Scientist: This site on dihydrofolate reductase from Basidiomycota sets proline, methionine, alanine and phenylalanine side chains among lysines and arginines. How does a binder cover the greasy surface while accommodating so much positive charge?

The target sequence is MPDMKIPVPLTLIVAATSSHAIGRSSSLPWRLPKEMAYFARVTKGETRTSEDLNSATSEKDKNVVIMGRKSWEGIPDRFRPLQGRVNVVVSRQEDYNVATLADTHLANSLESCITHLQSLPTPINRVFLIGGAQLYTLGLTNPSKLYLTNRILLTRIKTDFENCDAFFPDFVKDQPGEWRRASHEELCEWVGFEVPRGDQKEKDRTGGEMVEYEFQMWIRKD

The starting design, a 92-residue minibinder, is HLDKEEVIEALAHSPEFYEMLKSVKTPQEFAQVLEKLAEQQDEETRKQLIAQAADGDVFMLYFAFFGDDEDDFDEDDLREFLELLFDYIYGQ

Modelled complex:
Amino acid sequence: MPDMKIPVPLTLIVAATSSHAIGRSSSLPWRLPKEMAYFARVTKGETRTSEDLNSATSEKDKNVVIMGRKSWEGIPDRFRPLQGRVNVVVSRQEDYNVATLADTHLANSLESCITHLQSLPTPINRVFLIGGAQLYTLGLTNPSKLYLTNRILLTRIKTDFENCDAFFPDFVKDQPGEWRRASHEELCEWVGFEVPRGDQKEKDRTGGEMVEYEFQMWIRKD
Amino acid sequence: HLDKEEVIEALAHSPEFYEMLKSVKTPQEFAQVLEKLAEQQDEETRKQLIAQAADGDVFMLYFAFFGDDEDDFDEDDLREFLELLFDYIYGQ
């Protein structure tokens, strides 16, 4: 029988306050090194290493990070592209220059991004949507036969930040009954390492105040 | 087996390590710090540190922790950063 294409699973990864804020003036409202380490470790994943025959002749499977142009430009030059991951910048500006960067691609939509990723000679593993607000909204709400957002890795920031101007959709309210919060054990199993349980407290390196947050995973039902 | 806490305490009290870390401005300079640290470690730790020296995420963690500002940092900051670094490297 002909194989129907199975939609590519998308995972959104985001740090958002209780009021759903994710940004302030095109930057994060906070600087939380331990939370950033979590982001880096989750999105880079464990490189699958095989002593079997195939590993010697092919590139290792990589995770993908998809981001909007403003999020890309918000990463300082010396940290772009995010190493060890395929980077895709989504922009309708067709001549936006990423061609000189390793494993970095331009796409004009989420659908064209998925099509392009499937054409790559190196197999891809997990696909993460890493922002910004417009792209998160698109990934959560736009129907597609090519992808399905089935997971949200949410760092819930429990400390308020003033003057935020970018927000993550309130998916529990907007999509009632479609999401369940996974257990901590499910989160650890999925990311493949021990995630700190419960409320975390970390010094915000921007303002110096202690910030409270919790690592959560939400899974689309069915 | 290497005692992570003993290494962290030794480095947190090292004026040489403090000055090396404080002077970092580029990924290449940070990689040199990691390579220097690796010289004083057992072979398994050395291999991990050298592999991480090429990893832009480790330098990004350094930047997230200390920022671009060259404010002085104290022994507690240095200990916290070293704990973050080793936890990230060893996957704890």

Colleague: All structures and binding effects here are computed predictions, not measurements. At the start, binder helix 5 lays Phe59, Met60, Leu61, Phe63, Ala64 and Phe65 across a surface that includes target Pro33, Met36, Ala37 and Phe79. Helix 6 adds Leu84 and Tyr88, and acidic binder residues pair with the surrounding positive charges.

Scientist: Each variant is compared with the template, the best design so far. What does Y90F in helix 6 do?

Colleague: That variant is expected to be a stronger binder, and it becomes the template. Neither Tyr90 nor Phe90 keeps in contact with the target, so the interface offers no explanation. Removing the hydroxyl might suit the binder's own packing, but that is a guess.

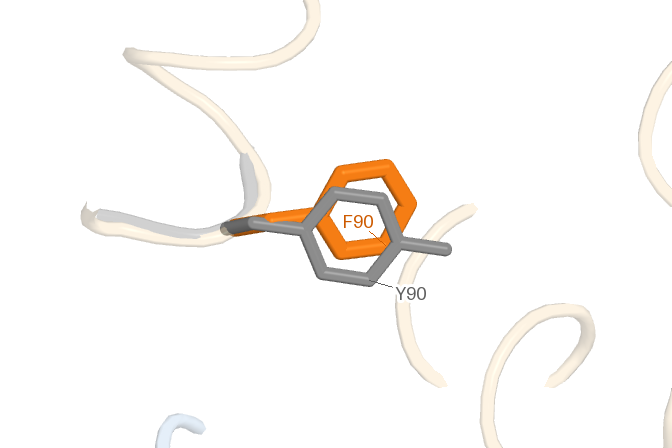
Y90F, with no target residue near enough to draw; close-ups show old side chains in gray, new ones in orange and target residues in blue. In every panel, a dashed line is a polar contact in that particular model; some don't hold up in repeat predictions, and the text doesn't count them.

Scientist: What about D55E with D68S, both in loops?

Colleague: A weaker binder is expected, so neither edit stays. Binder Glu55 preserves the salt bridge that Asp55 makes with target Lys44. Ser68, however, has no charge and loses Asp68's bridge to target Arg78. That loss is the likelier cause, though the edits come together.

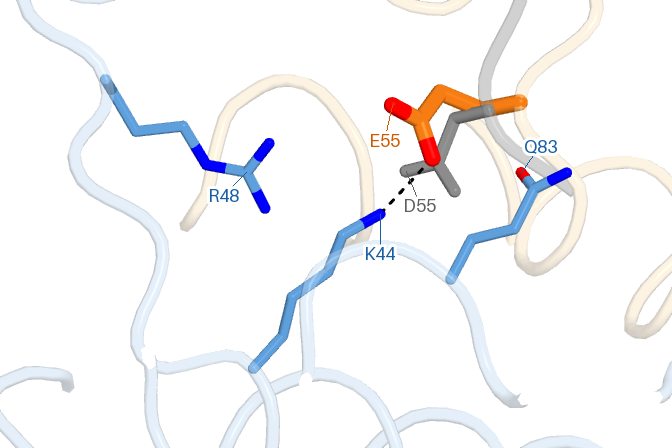
D55E with target Lys44, Arg48 and Gln83.

Scientist: And F65D, in helix 5?

Colleague: It is expected to be a much weaker binder and is dropped. The template's Phe65 rests against target Pro33 and Arg205, whereas with Asp65 the binder cannot be placed reliably at all. An acid near arginine sounds attractive, but aspartate probably cannot replace the broad nonpolar face that the ring offers to proline and to the arginine side chain.

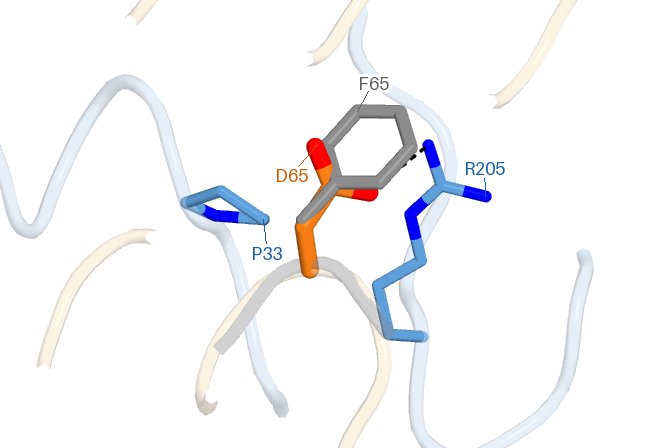
F65D with target Pro33 and Arg205.

Scientist: Suppose we combine A54G, in the loop before helix 5, with F63V, in the helix itself?

Colleague: This pair is expected to make a stronger binder, and both edits join Phe90 in the template. Binder Ala54 has a backbone hydrogen bond to target Gln83, which Gly54 only grazes. Val63 touches target Arg78 and Phe79 just as Phe63 does, so that contact does not require a ring. A more flexible loop or a smaller side chain might ease the fit, but the contacts show no obvious gain, and neither edit can take the credit alone.

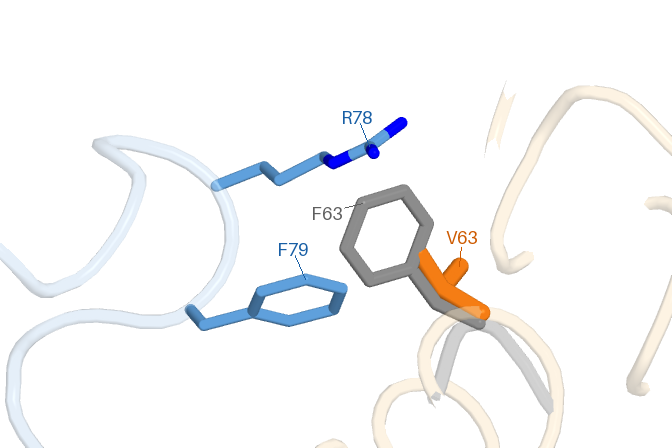
F63V with target Arg78 and Phe79.

Scientist: How does the neighboring edit, A64R, fare?

Colleague: Expect a far weaker binder, so Ala64 stays. The binder's alanine nestles against target Pro33 and Met36 while its backbone hydrogen bonds to Arg31. Arg64 keeps that bond and the Met36 contact, but leaves Pro33 and lies against Arg31. I infer that a long, positive side chain fits badly in a close nonpolar spot beside another arginine.

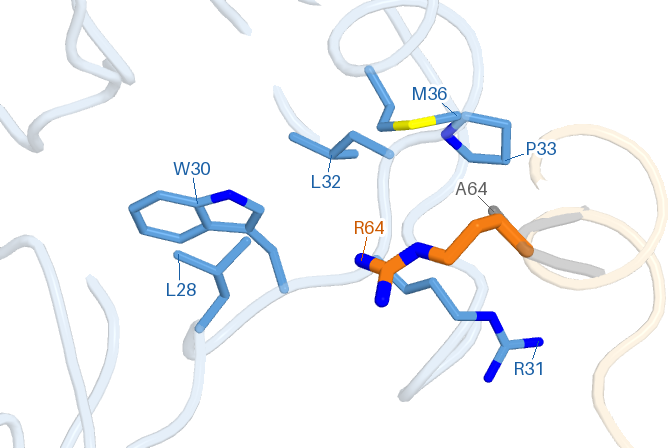
A64R with target Leu28, Trp30, Arg31, Leu32, Pro33 and Met36.

Scientist: What happens with L61I in helix 5 and I89V in helix 6?

Colleague: The variant is expected to be a weaker binder, and the template is unchanged. Binder Leu61 reaches both Met36 and Ala37 of the target, but Ile61 reaches only Ala37. Isoleucine branches closer to the backbone, which may leave less of it available to meet the methionine. Val89 also gives up Ile89's faint touch on target Arg48, seemingly the smaller loss.

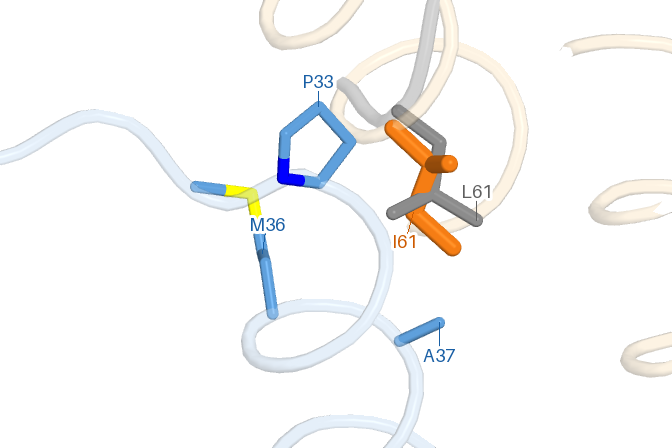
L61I with target Pro33, Met36 and Ala37.

Scientist: Take Q52R in helix 4 together with G56D in helix 5.

Colleague: Predicted binding is about the same, and neither is adopted. Binder Gln52 only brushes target Arg48, while Arg52 forms a salt bridge with target Glu46. Asp56 retains Gly56's backbone hydrogen bond to target Gln83 and adds packing against it. However, binder Asp55 now sits near the like charge of Glu46, which may cancel those gains.

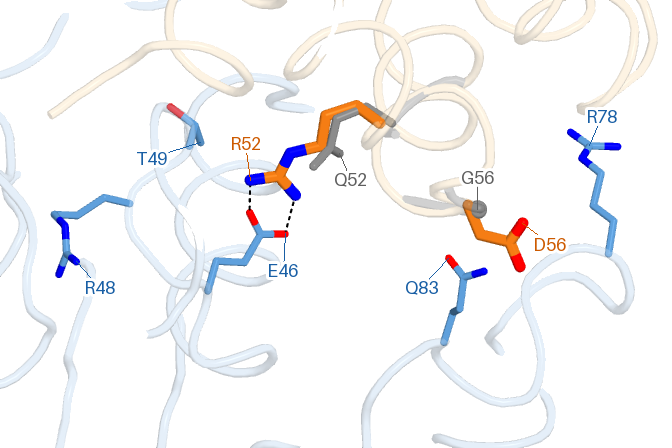
G56D and Q52R with target Glu46, Arg48, Thr49, Arg78 and Gln83.

Scientist: And E80D with D87F, both in helix 6?

Colleague: This should be a comparable binder, so the template stands. The shorter Asp80 loses binder Glu80's salt bridge to target Arg205. Asp87 hardly reaches target Arg41, whereas Phe87 settles among target Lys34, Ala37, Tyr38, Phe193 and Pro196. Binder Tyr88 also gains hydrogen bonds to target Arg41 and Lys44. A gain could be offsetting a loss, or both could matter little.

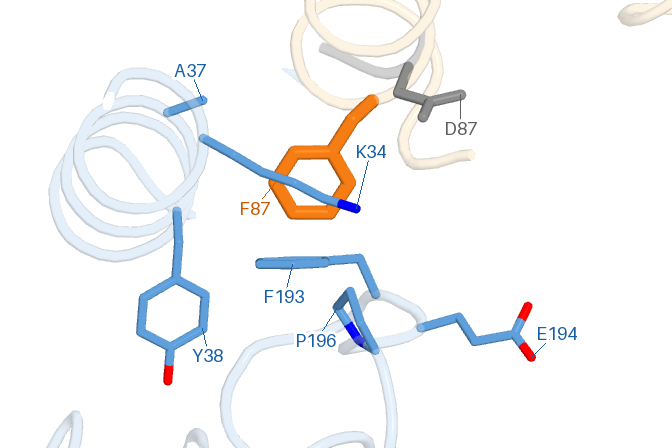
D87F with target Lys34, Ala37, Tyr38, Phe193, Glu194 and Pro196.

Scientist: What does F66Q do in helix 5?

Colleague: It is expected to give a weaker binder and is not kept. Binder Phe66 only skims target Arg31, and Gln66 makes no lasting contact. Elsewhere, binder Ala64 loses target Pro33 and binder Asp68 loses its bridge to Arg78, although Glu80 gains one to target Lys34. The ring may help by holding neighboring binder residues in position.

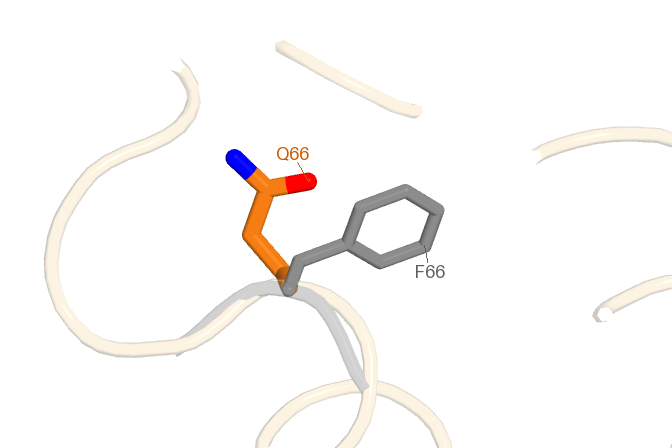
F66Q, with no target residue near enough to draw.

Scientist: What about D87F on its own?

Colleague: It is expected to be neither a stronger nor a weaker binder, so Asp87 remains. Phe87 again meets the target patch around Tyr38 and Phe193, and binder Tyr88 gains a backbone hydrogen bond to target Arg41. The contacts don't explain why that brings no benefit. It does suggest that E80D costs little in the earlier pair, since there is no clear gain for it to cancel.

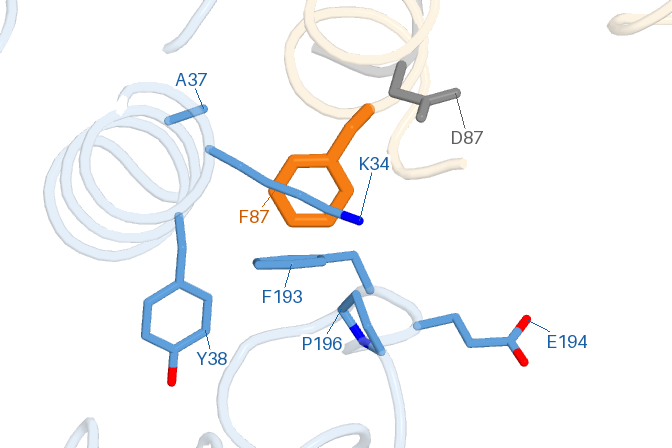
D87F with target Lys34, Ala37, Tyr38, Phe193, Glu194 and Pro196.

Scientist: How about L61V with D68N?

Colleague: The prediction is a weaker binder, and both edits are discarded. Binder Val61, like isoleucine, keeps target Ala37 but misses Met36. Asn68 still hydrogen bonds to target Arg78, but a neutral amide lacks aspartate's charge attraction. Either loss could account for the result.

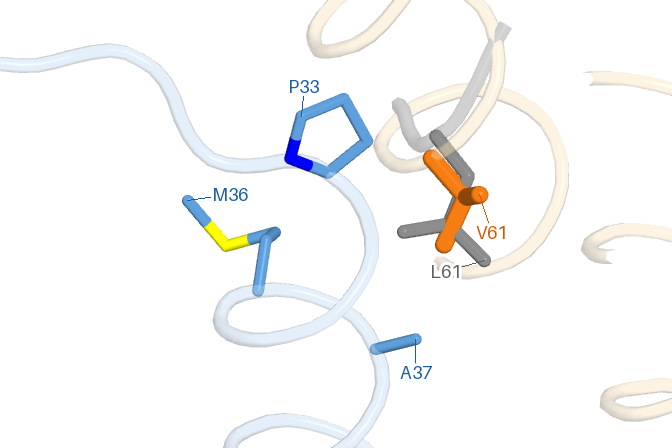
L61V with target Pro33, Met36 and Ala37.

Scientist: And if D87F is paired with I89V?

Colleague: An equivalent binder is expected, and the template stays. Phe87 occupies the same target patch. Val89 trades a slight touch on target Arg48 for a backbone hydrogen bond to Arg41, as binder Tyr88 also bonds there. Binder Ala64 gains packing against target Arg31, while Glu80 approaches the like charge of target Glu202. Since I89V is tolerated here, L61I looks the likelier cause of their earlier joint result.

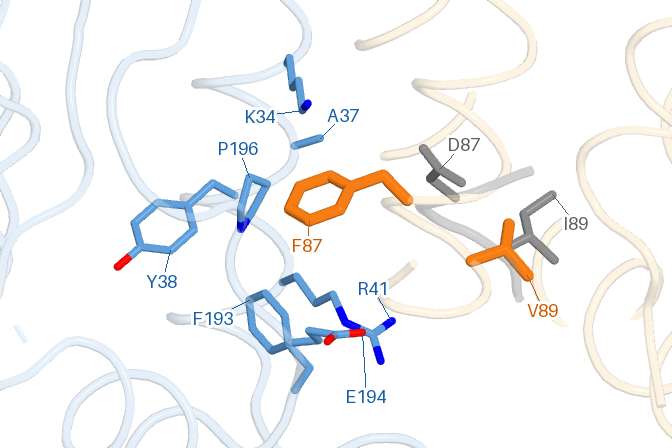
D87F and I89V with target Lys34, Ala37, Tyr38, Arg41, Phe193, Glu194 and Pro196.

Scientist: Does S23A, in helix 2, change anything?

Colleague: Expected binding is essentially unchanged, so Ser23 stays. Neither serine nor alanine at this binder position engages the target. Alanine generally favors helices, but any such advantage does not show here.

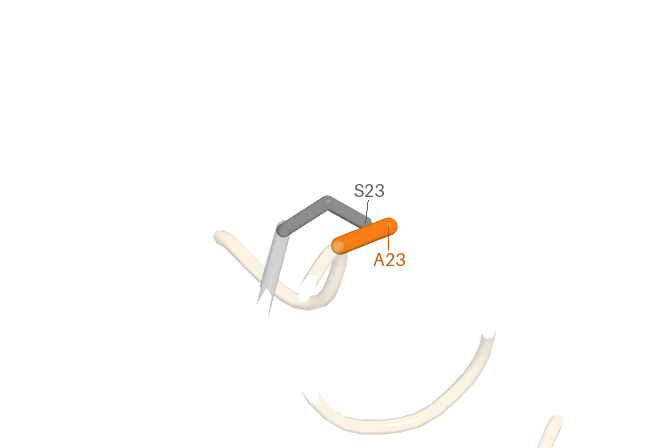
S23A, with no target residue near enough to draw.

Scientist: What follows from L61F with L84V?

Colleague: Together they are expected to make a weaker binder, so both leucines remain. Phe61 touches target Ala37 and Ala40 but loses Met36, so extra bulk does not preserve that contact either. In helix 6, Val84 keeps target Lys34 but loses Pro33, and binder Tyr88 slips off target Ala37. New contacts, including a salt bridge from binder Asp77 to target Lys203, apparently cannot make up for the disturbed nonpolar fit.

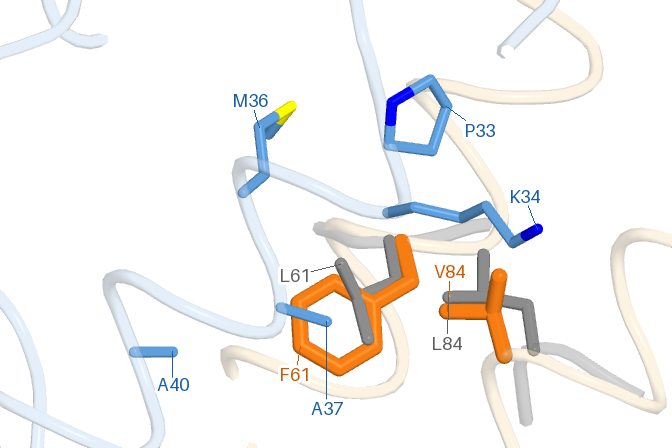
L61F and L84V with target Pro33, Lys34, Met36, Ala37 and Ala40.

Scientist: What about V63Y with Y88P?

Colleague: That is expected to be a dramatically weaker binder, and it is set aside. Tyr63 meets target Arg78 and Phe79, as valine does. The template's Tyr88 lies across target Ala37, Ala40 and Arg41, with a backbone hydrogen bond to Arg48, but Pro88 has only a glancing contact with Arg41. Binder Leu84 also loses target Pro33, despite small gains elsewhere. Proline removes the ring and lacks the backbone NH a helix needs, making it the main suspect, though Tyr63 may contribute.

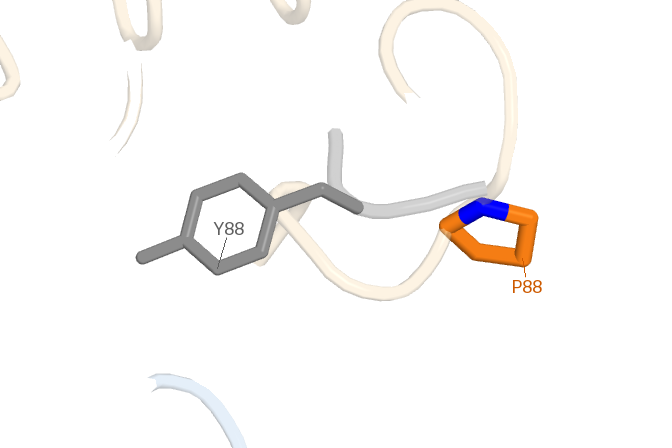
Y88P, with the old binder laid onto the new pose and no target residue near enough to draw.

Scientist: And L61I with D68W?

Colleague: Here a weaker binder is expected, leaving the template as it is. Binder Ile61 again misses target Met36. Trp68 replaces the salt bridge with packing against target Pro76, Arg78 and Phe79, and binder Lys25 gains a backbone hydrogen bond to Arg78. Those additions apparently fall short, but with L61I present, I cannot judge tryptophan separately.

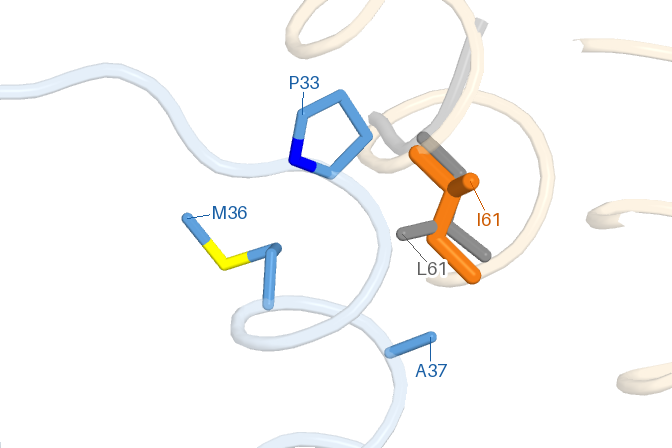
L61I with target Pro33, Met36 and Ala37.

Scientist: What does P27L do in helix 3?

Colleague: It should be a similar binder to the template and is not carried forward. Neither Pro27 nor Leu27 has a persistent contact with the target, which fits the lack of effect.

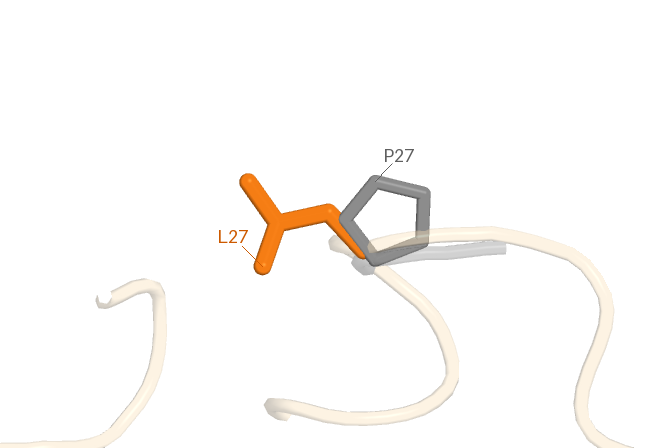
P27L, with no target residue near enough to draw.

Scientist: Which design comes out best overall?

Colleague: The template carrying A54G, F63V and Y90F. It is expected to be a stronger binder than the starting design, and its interface is predicted with confidence.

Its sequence is HLDKEEVIEALAHSPEFYEMLKSVKTPQEFAQVLEKLAEQQDEETRKQLIAQAGDGDVFMLYVAFFGDDEDDFDEDDLREFLELLFDYIFGQ

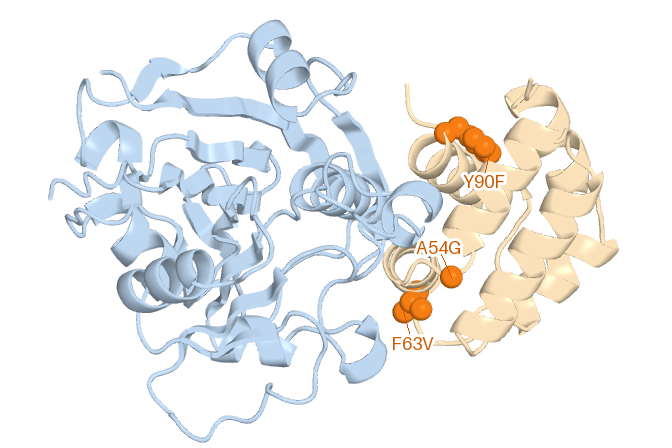
The final complex, with the target pale blue, the binder pale orange and side chains that differ from the start as orange spheres.

Scientist: So what does this target want from a binder?

Colleague: The predictions favor a closely fitted nonpolar center. That means a small Ala64 against target Pro33 and Met36, and an aromatic Phe65 against Pro33 and Arg205, with binder Phe66 perhaps supporting them. Leucine seems best at binder position 61, since every replacement tried loses target Met36, although each comes with a second edit. Leu84 and Tyr88 have similar support from paired edits. Binder Phe59 and Met60 cover target Phe79 but are untested, and valine suffices at 63. Gly54 and Phe90 belong to the favored design for reasons the contacts leave open.

Around that center, the predicted interface uses acids: binder Asp55 and Asp57 at target Lys44, Asp68 at Arg78, and Asp77 and Glu80 at Arg205. Every variant that loses the Asp68 bridge is expected to be a weaker binder, though always with other changes, while the Glu80 bridge seems more dispensable. The predictions argue against a bulky positive residue at binder position 64, an acid at 65, a polar amide at 66 and probably proline at 88. Extra surface, as with Phe87, brings no predicted gain by itself, so preserving the central fit comes first.